Side-chain replacements in a minibinder against cerato-platanin

The target is cerato-platanin from Agaricaceae.

Target sequence: MQFTSTFFALFATVAFTVAQPPAPGALNFDTLYDNPKGTLGSTACSADVGILKGHTTFGSIPNFPHIAGSFLIEGFNSTRCGACYELLYNRADGKQVVIPFTIINTAPAPSFVSSLQGVTDLTGLNRDQFPGDAVISFKEVPSIDCGF

Starting binder sequence: MTPTEFLGLFIYKSGVMTEEEYYEALEENPLALLDLLSDKRRALIAKMYIVYKQEEARFLGEPIPTIDEIIEELEESDDPAAPVIKVLVEAMKQ

Predicted complex (target, then binder):
Amino acid sequence: MQFTSTFFALFATVAFTVAQPPAPGALNFDTLYDNPKGTLGSTACSADVGILKGHTTFGSIPNFPHIAGSFLIEGFNSTRCGACYELLYNRADGKQVVIPFTIINTAPAPSFVSSLQGVTDLTGLNRDQFPGDAVISFKEVPSIDCGF
Amino acid sequence: MTPTEFLGLFIYKSGVMTEEEYYEALEENPLALLDLLSDKRRALIAKMYIVYKQEEARFLGEPIPTIDEIIEELEESDDPAAPVIKVLVEAMKQ
């Protein structure tokens, strides 16, 4: 076991917190999220506030089509609407692929429901190859990583 | 994440029961929670737990555990959800 957590806020400007390991999640897709003309008005993130203010269509989101519903959005106008989550997938050939996704709607726990293109980009699998409920890891990253 | 937190993703975060009901079940009869899980959910939990423990080790720069080592850790844990997850991971080996 490694103990790497150190806080010396009073005596040192160590910019480190102990980085948390990425959390586990499941990946699915819905082709609704592949449509650039799909509207945020149809999602839990429809309030036109916060970081999504002024973005009315899926295509208007800077990193479209890397958008997803997520169980982290608990309902209408969640504080997590528009948050940027880095999804990590371990491909069968041993390659790790990491892509930031903007979350814009609810999903059943513990899932992220991506565009089909997002699933293809992350996993390298086409629609017919993708088994559903693929295991991913996720963590929140700064909004700039999603192009905001 | 603890075994209790991990299993909670599938039990109370998914809306099957409230958080209070989940903790009460863990105190009274944690293995009864298996009855709430379809075969598909059981397989997902097992697969996700295995990958999660292996990715946690990778993130921390530790040796990647085998499935048997993951089961041993669950056997030695005093976390009330560990027996539930152990049953699910053991079933995956078959």

All structures and outcomes here are computed rather than measured, with each effect judged by comparing predicted interfaces.

1. Problem: Binder L44, in helix 4, rests against target A26 and D133. Would the binder bind better or worse after L44→P? Solution: Far worse, the prediction says. No reliable bound arrangement emerges. Proline probably disturbs the helix while also removing leucine's contact surface. The starting design remains the current lead.

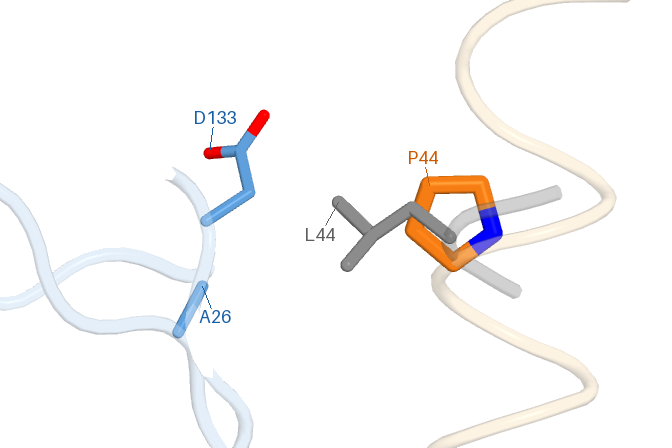
Binder L44→P near target A26 and D133, with the old side chain gray, the new one orange and target residues blue. Each close-up shows one of several predicted models, with close polar atoms joined by dashes; some don't hold up in repeat predictions, and the text doesn't count them.

2. Problem: In binder helix 4, R41 hydrogen-bonds to the backbone of target A109, while L60 has no lasting target contact. Were the binder to carry R41→M and L60→Y, how would it fare? Solution: Likely better, and this becomes the current lead. Y60 lies against target P21, although M41 makes no stable contact and binder K47 loses its hydrogen bond to the target D133 backbone. Aromatic rings pair well with proline, which may outweigh those losses, but neither replacement is tested alone.

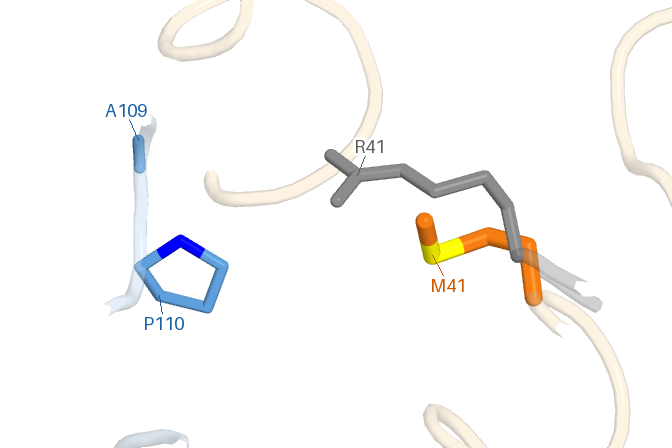
Binder R41→M near target A109 and P110.

3. Problem: Binder loop residue M1 touches target P24, while L44 and E56 in helix 4 meet target D133 and P21, respectively. If we swap in M1→L, L44→M and E56→K, does the binder hold on any differently? Solution: Yes, its predicted hold is far weaker, and the current lead stays. The variant cannot be placed with confidence, so there are no contacts to show which replacement is responsible.

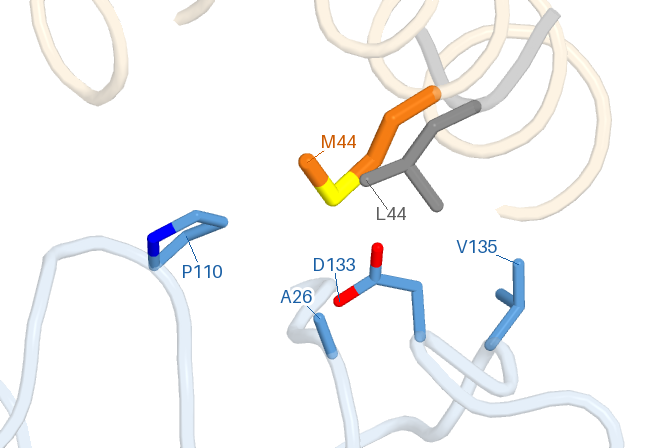
Binder L44→M among target A26, P110, D133 and V135.

4. Problem: In the binder's loops, M1 sits against target P24 and S14 grazes target A109. In which direction do M1→Y and S14→F push binding? Solution: Steeply downward in the prediction, so neither is kept. No convincing complex forms. The two bulky rings may be hard to accommodate, though their effects cannot be separated here.

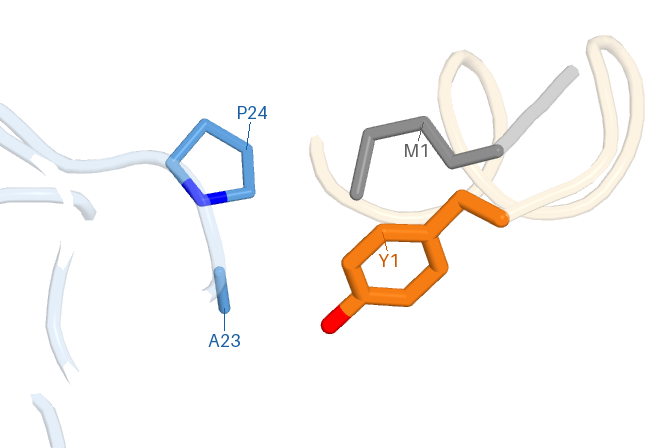
Binder M1→Y beside target A23 and P24.

5. Problem: In binder helix 1, F6 contacts target P24, and L9 brushes target P24, F71, A109 and P110. Binder E55, in helix 4, hydrogen-bonds to target N90 and Q96. Would binding be better or worse after F6→Y, L9→V and E55→P? Solution: Much worse, as modelled, and the current lead stands. The binder's placement becomes uncertain. Proline cannot reproduce glutamate's hydrogen bonds and may bend the helix, but the other replacements could also contribute.

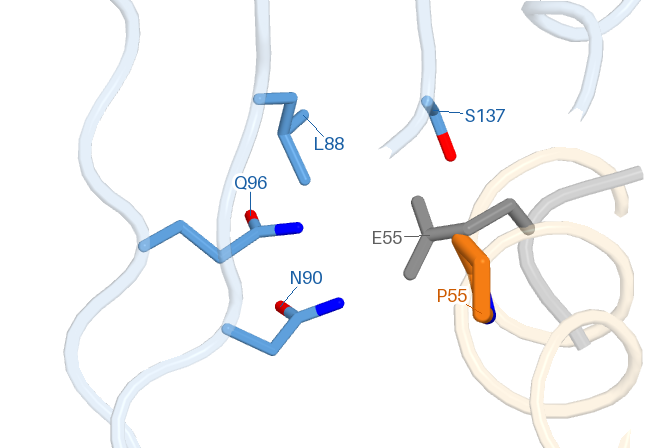
Binder E55→P near target L88, N90, Q96 and S137.

6. Problem: Binder R58, in helix 4, leans on target Q96. With R58→S, how would the binder fare relative to the current lead? Solution: Likely far worse, so arginine stays. S58 has no consistent target contact, although binder K47 regains its bond to the target D133 backbone. This single replacement suggests that position 58 needs more reach than serine offers.

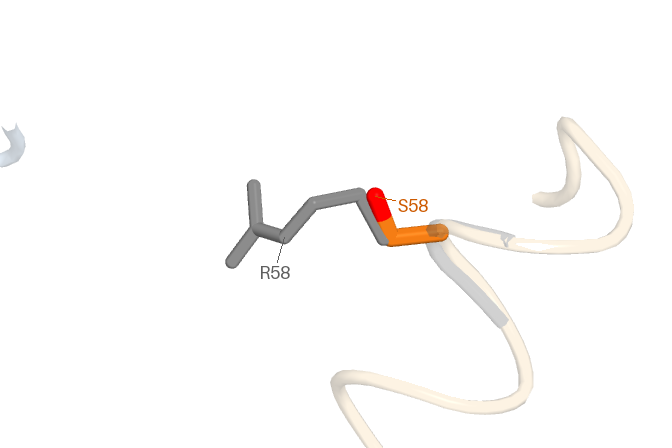
Binder R58→S, with the old binder laid onto the new pose and no target residue close enough to draw.

7. Problem: Binder K13, in helix 1, skims target A109. In helix 4, E55 hydrogen-bonds to target N90 and Q96, and E56 touches target P21. Do K13→R, E55→W and E56→R alter the binder's hold? Solution: Yes, it is predicted to hold far less well, and all three are dropped. No dependable docking is found. Losing the E55 hydrogen bonds is one plausible cause, and the shift toward positive charge is another.

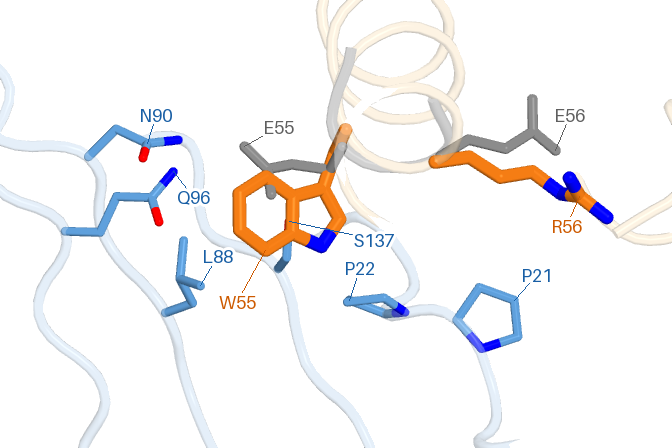
Binder E55→W and E56→R with target P21, P22, L88, N90, Q96 and S137.

8. Problem: Binder E69, in helix 5, makes no sustained contact with the target. In which direction does E69→D push binding? Solution: Nowhere; predicted binding stays about level, and the current lead keeps E69. D69 does not engage the target either. Shortening a side chain outside the interface while preserving its charge presumably changes little.

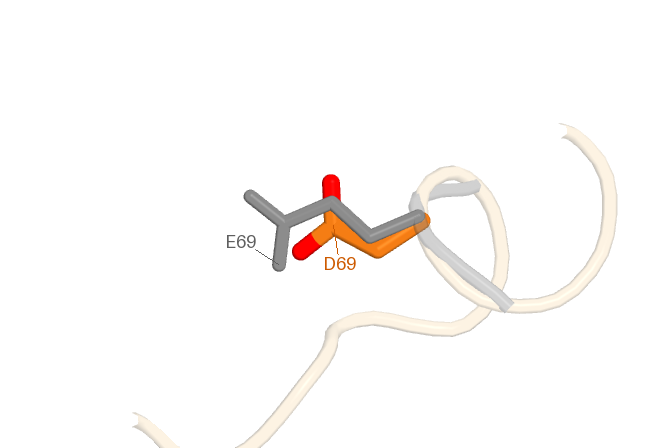
Binder E69→D, with no target residue near enough to show.

9. Problem: Binder loop residue S14 lightly touches target A109. In helix 4, M41 has no regular target partner and K47 lies against target V135. Would the binder bind better or worse after S14→P, M41→R and K47→R? Solution: Better, by prediction, and all three enter the current lead. P14 settles against target A109, the restored R41 hydrogen-bonds to that residue's backbone, and R47 bonds to the backbone of target D133. Arginine is well suited to reaching backbone carbonyls, and proline may steady the loop, but the gain belongs to the set.

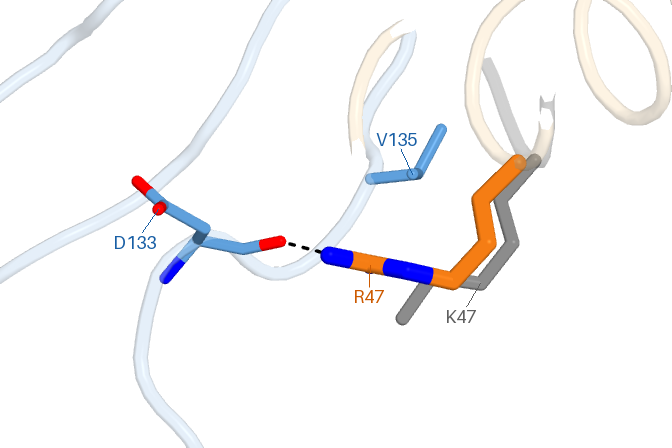
Binder K47→R beside target D133 and V135.

10. Problem: In binder helix 4, Y52 contacts target P24 and E56 contacts target P21. Were the binder to carry Y52→F and E56→F, how would it fare? Solution: Likely far worse than the current lead, which is retained. Both phenylalanines keep the old partners, yet binder P14 loses target A109 and binder Y60 loses target P21. The pair may shift how the binder sits, so that added hydrophobicity costs contacts elsewhere.

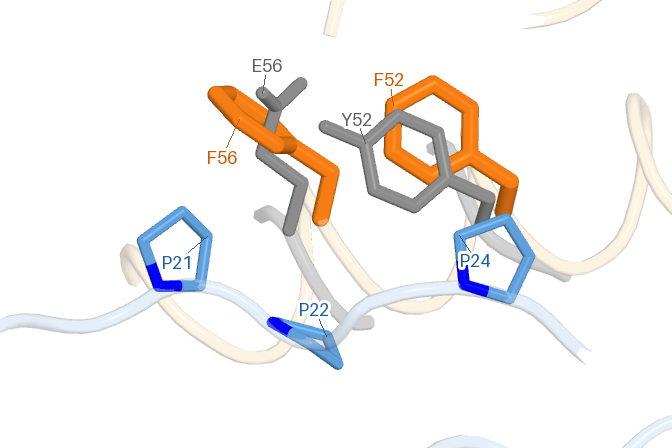
Binder Y52→F and E56→F near target P21, P22 and P24.

11. Problem: Binder Y23, in helix 2, has no persistent target contact. If we swap in Y23→L, does the binder hold on any differently? Solution: Not really; the computed hold is much as before, and the replacement is not adopted. L23 also lacks a target partner, which probably explains the tolerance.

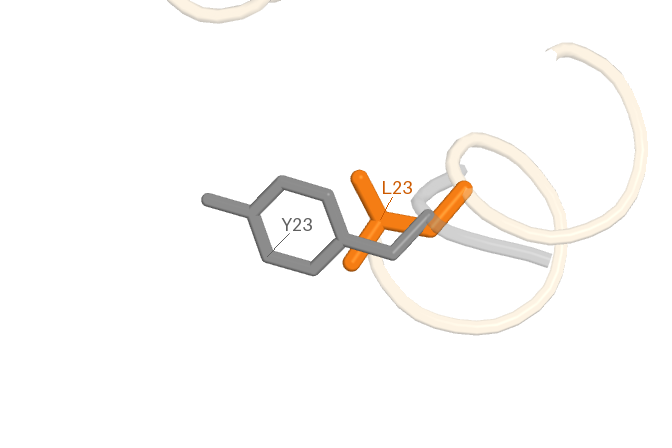
Binder Y23→L, with no target residue within drawing range.

12. Problem: Binder I45 lies in helix 4 without consistently touching the target. In which direction does I45→A push binding? Solution: Upward in the prediction, and A45 joins the current lead. Alanine makes no stable target contact either, so the contacts do not explain the gain. Its strong preference for helices is one possible indirect cause.

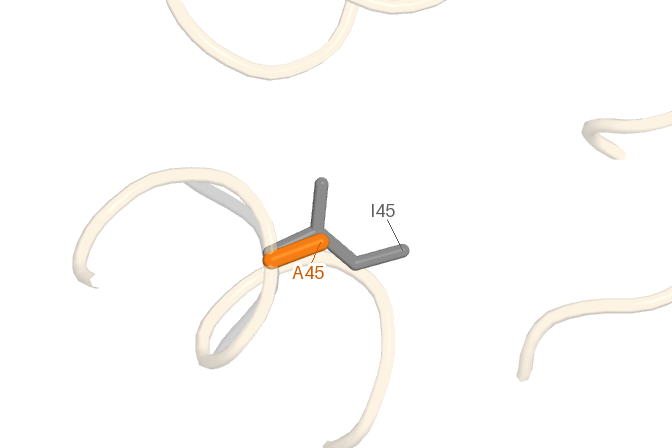
Binder I45→A, with no target residue close enough to appear.

13. Problem: Binder L9, in helix 1, touches target F71, while M48, in helix 4, nestles among target P24, G25, P110 and V135. Would binding be better or worse after L9→A and M48→Q? Solution: Far worse, as computed, so both are discarded. A9 loses target F71 and only grazes target A109 and P110. Q48 keeps methionine's partners except target P110. Shortening one hydrophobic side chain and making another polar probably weakens this largely nonpolar patch.

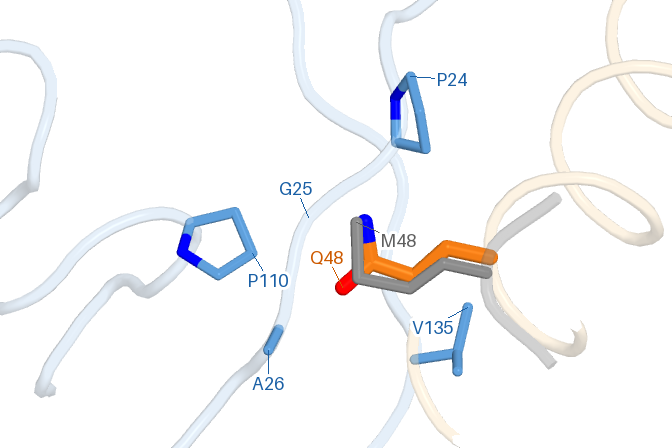
Binder M48→Q among target P24, G25, A26, P110 and V135.

14. Problem: Binder loop residue P14 rests on target A109. In helix 4, E55 bonds to target N90 and Q96, and F59 covers target A19, Q20 and P21. How would a binder carrying P14→W, E55→H and F59→L fare? Solution: Likely far worse, leaving the current lead in place. The prediction offers no trustworthy binding position. Crowding in the loop, altered hydrogen bonding and loss of the phenyl ring could each play a part.

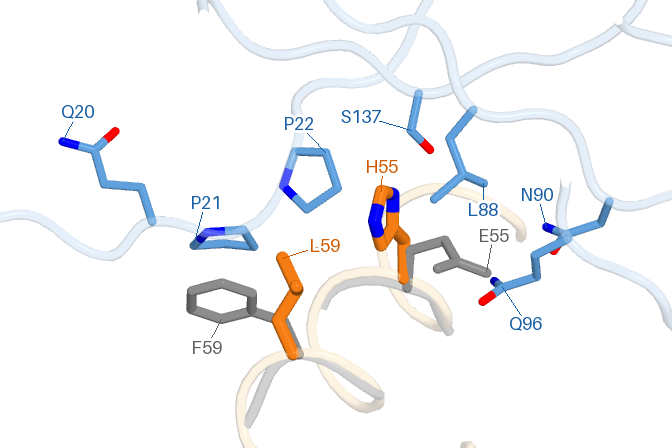
Binder E55→H and F59→L, with the variant laid onto the earlier design's pose, near target Q20, P21, P22, N90 and Q96.

15. Problem: Binder M1, at the chain's start, touches target P24, and E56, in helix 4, touches target P21. If we swap in M1→Y and E56→M, does the hold change? Solution: Yes, the modelled hold weakens, and neither is kept. Both retain their partners, while Y1 adds target A23 and M56 adds target P22. These contacts do not account for the decline: touching more of the target need not improve a design.

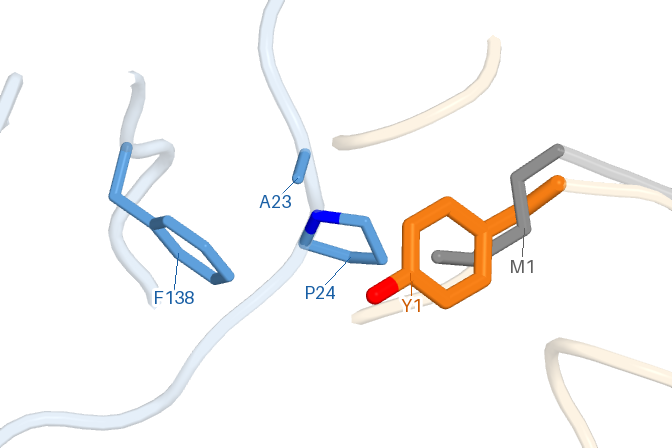
Binder M1→Y near target A23, P24 and F138.

16. Problem: In binder helix 4, L44 meets target A26 and D133, and Y60 meets target P21. In which direction do L44→S and Y60→V push binding? Solution: Sharply downward, by prediction, so the current lead carries on. No bound geometry is assigned with confidence. Both side chains become smaller and less favorable to a helix, which may undermine packing and helix stability together.

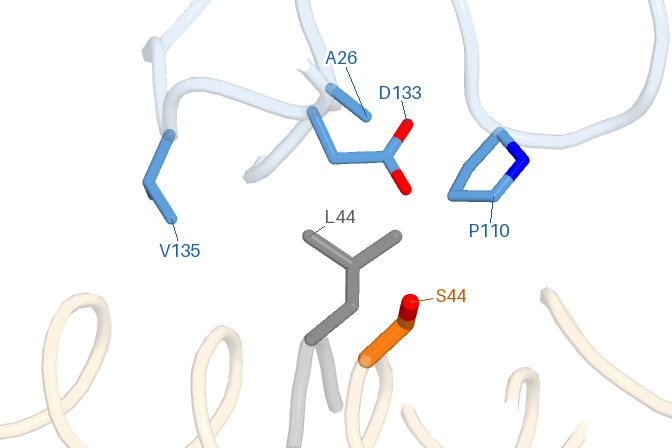
Binder L44→S among target A26, P110, D133 and V135.

17. Problem: Binder E55, in helix 4, hydrogen-bonds to target N90 and Q96. Would the binder bind better or worse after E55→Y alone? Solution: Far worse in the prediction, so glutamate stays. Y55 lies against target L88, N90, I136 and S137 and bonds to the backbones of target N90 and V135. Binder R58 gains a hydrogen bond to target N90, while binder E56 loses target P21. The new contacts apparently cannot substitute for a carboxylate bridging the two target amides, a reading consistent with every other replacement tried here.

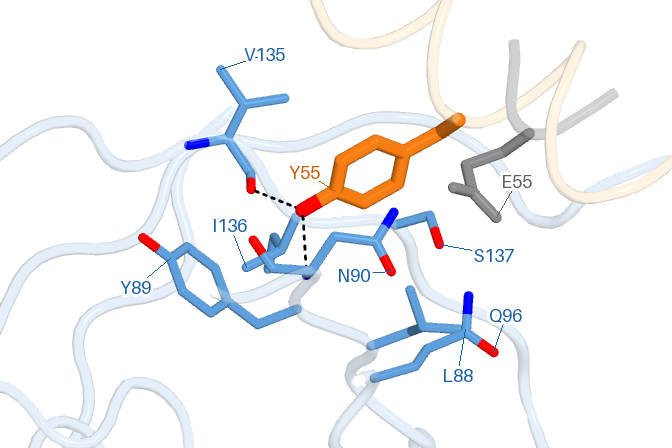
Binder E55→Y with target L88, Y89, N90, Q96, V135, I136 and S137.

18. Problem: In binder helix 4, R47 bonds to the target D133 backbone, V51 touches target V135, and F59 spans target A19, Q20 and P21. Were the binder to carry R47→K, V51→R and F59→I, how would it fare? Solution: Likely far worse, and none is adopted. K47 keeps the backbone bond, and both it and R51 touch target V135. I59 meets target P21 and P22 but leaves A19 and Q20, while binder Y52 takes over from Y60 at target P21. Reduced aromatic coverage may matter, as may a charge beside the target's valine.

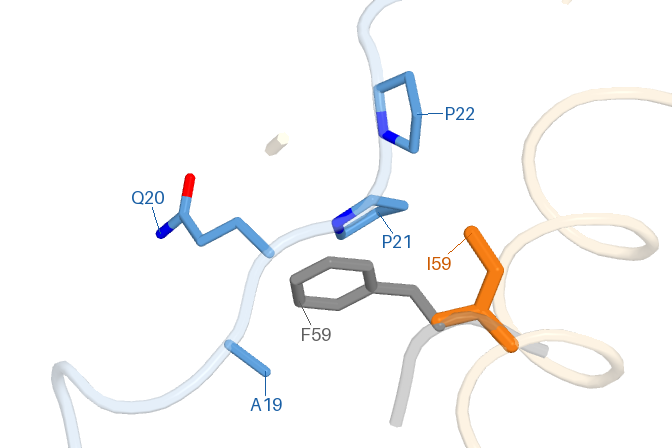
Binder F59→I beside target A19, Q20, P21 and P22.

The best design overall comes from round 12 and is predicted to bind far better than the start. It carries S14→P, I45→A, K47→R and L60→Y, with R41 restored.

Final binder sequence: MTPTEFLGLFIYKPGVMTEEEYYEALEENPLALLDLLSDKRRALAARMYIVYKQEEARFYGEPIPTIDEIIEELEESDDPAAPVIKVLVEAMKQ

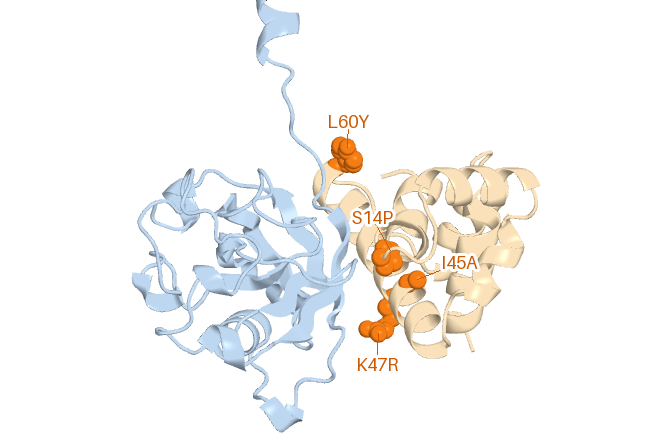
The final complex, with the target pale blue, the binder pale orange and side chains that differ from the start as orange spheres.

The predictions favor a binder whose helix 4 lays nonpolar side chains along the target's prolines and neighboring strands. Aromatic Y52 meets target P24, and aromatic F59 and Y60 gather around target P21. Hydrophobic L44, M48 and V51 cover target A26, P110 and V135. Binder M1, F6, L9, F10 and P14 extend this surface over target P24, F71, A109 and P110.

They also favor specific polar partners: glutamate at binder 55 for target N90 and Q96, a long side chain such as arginine at 58, and arginines at 41 and 47 for the target backbone at A109 and D133. Binder K40 adds a salt bridge to target D133, though its contribution is untested.

Single replacements support alanine at binder 45 and argue against proline at 44, tyrosine at 55 and serine at 58. Combined replacements suggest, less firmly, keeping binder E56 and avoiding smaller or more polar side chains at the nonpolar contacts.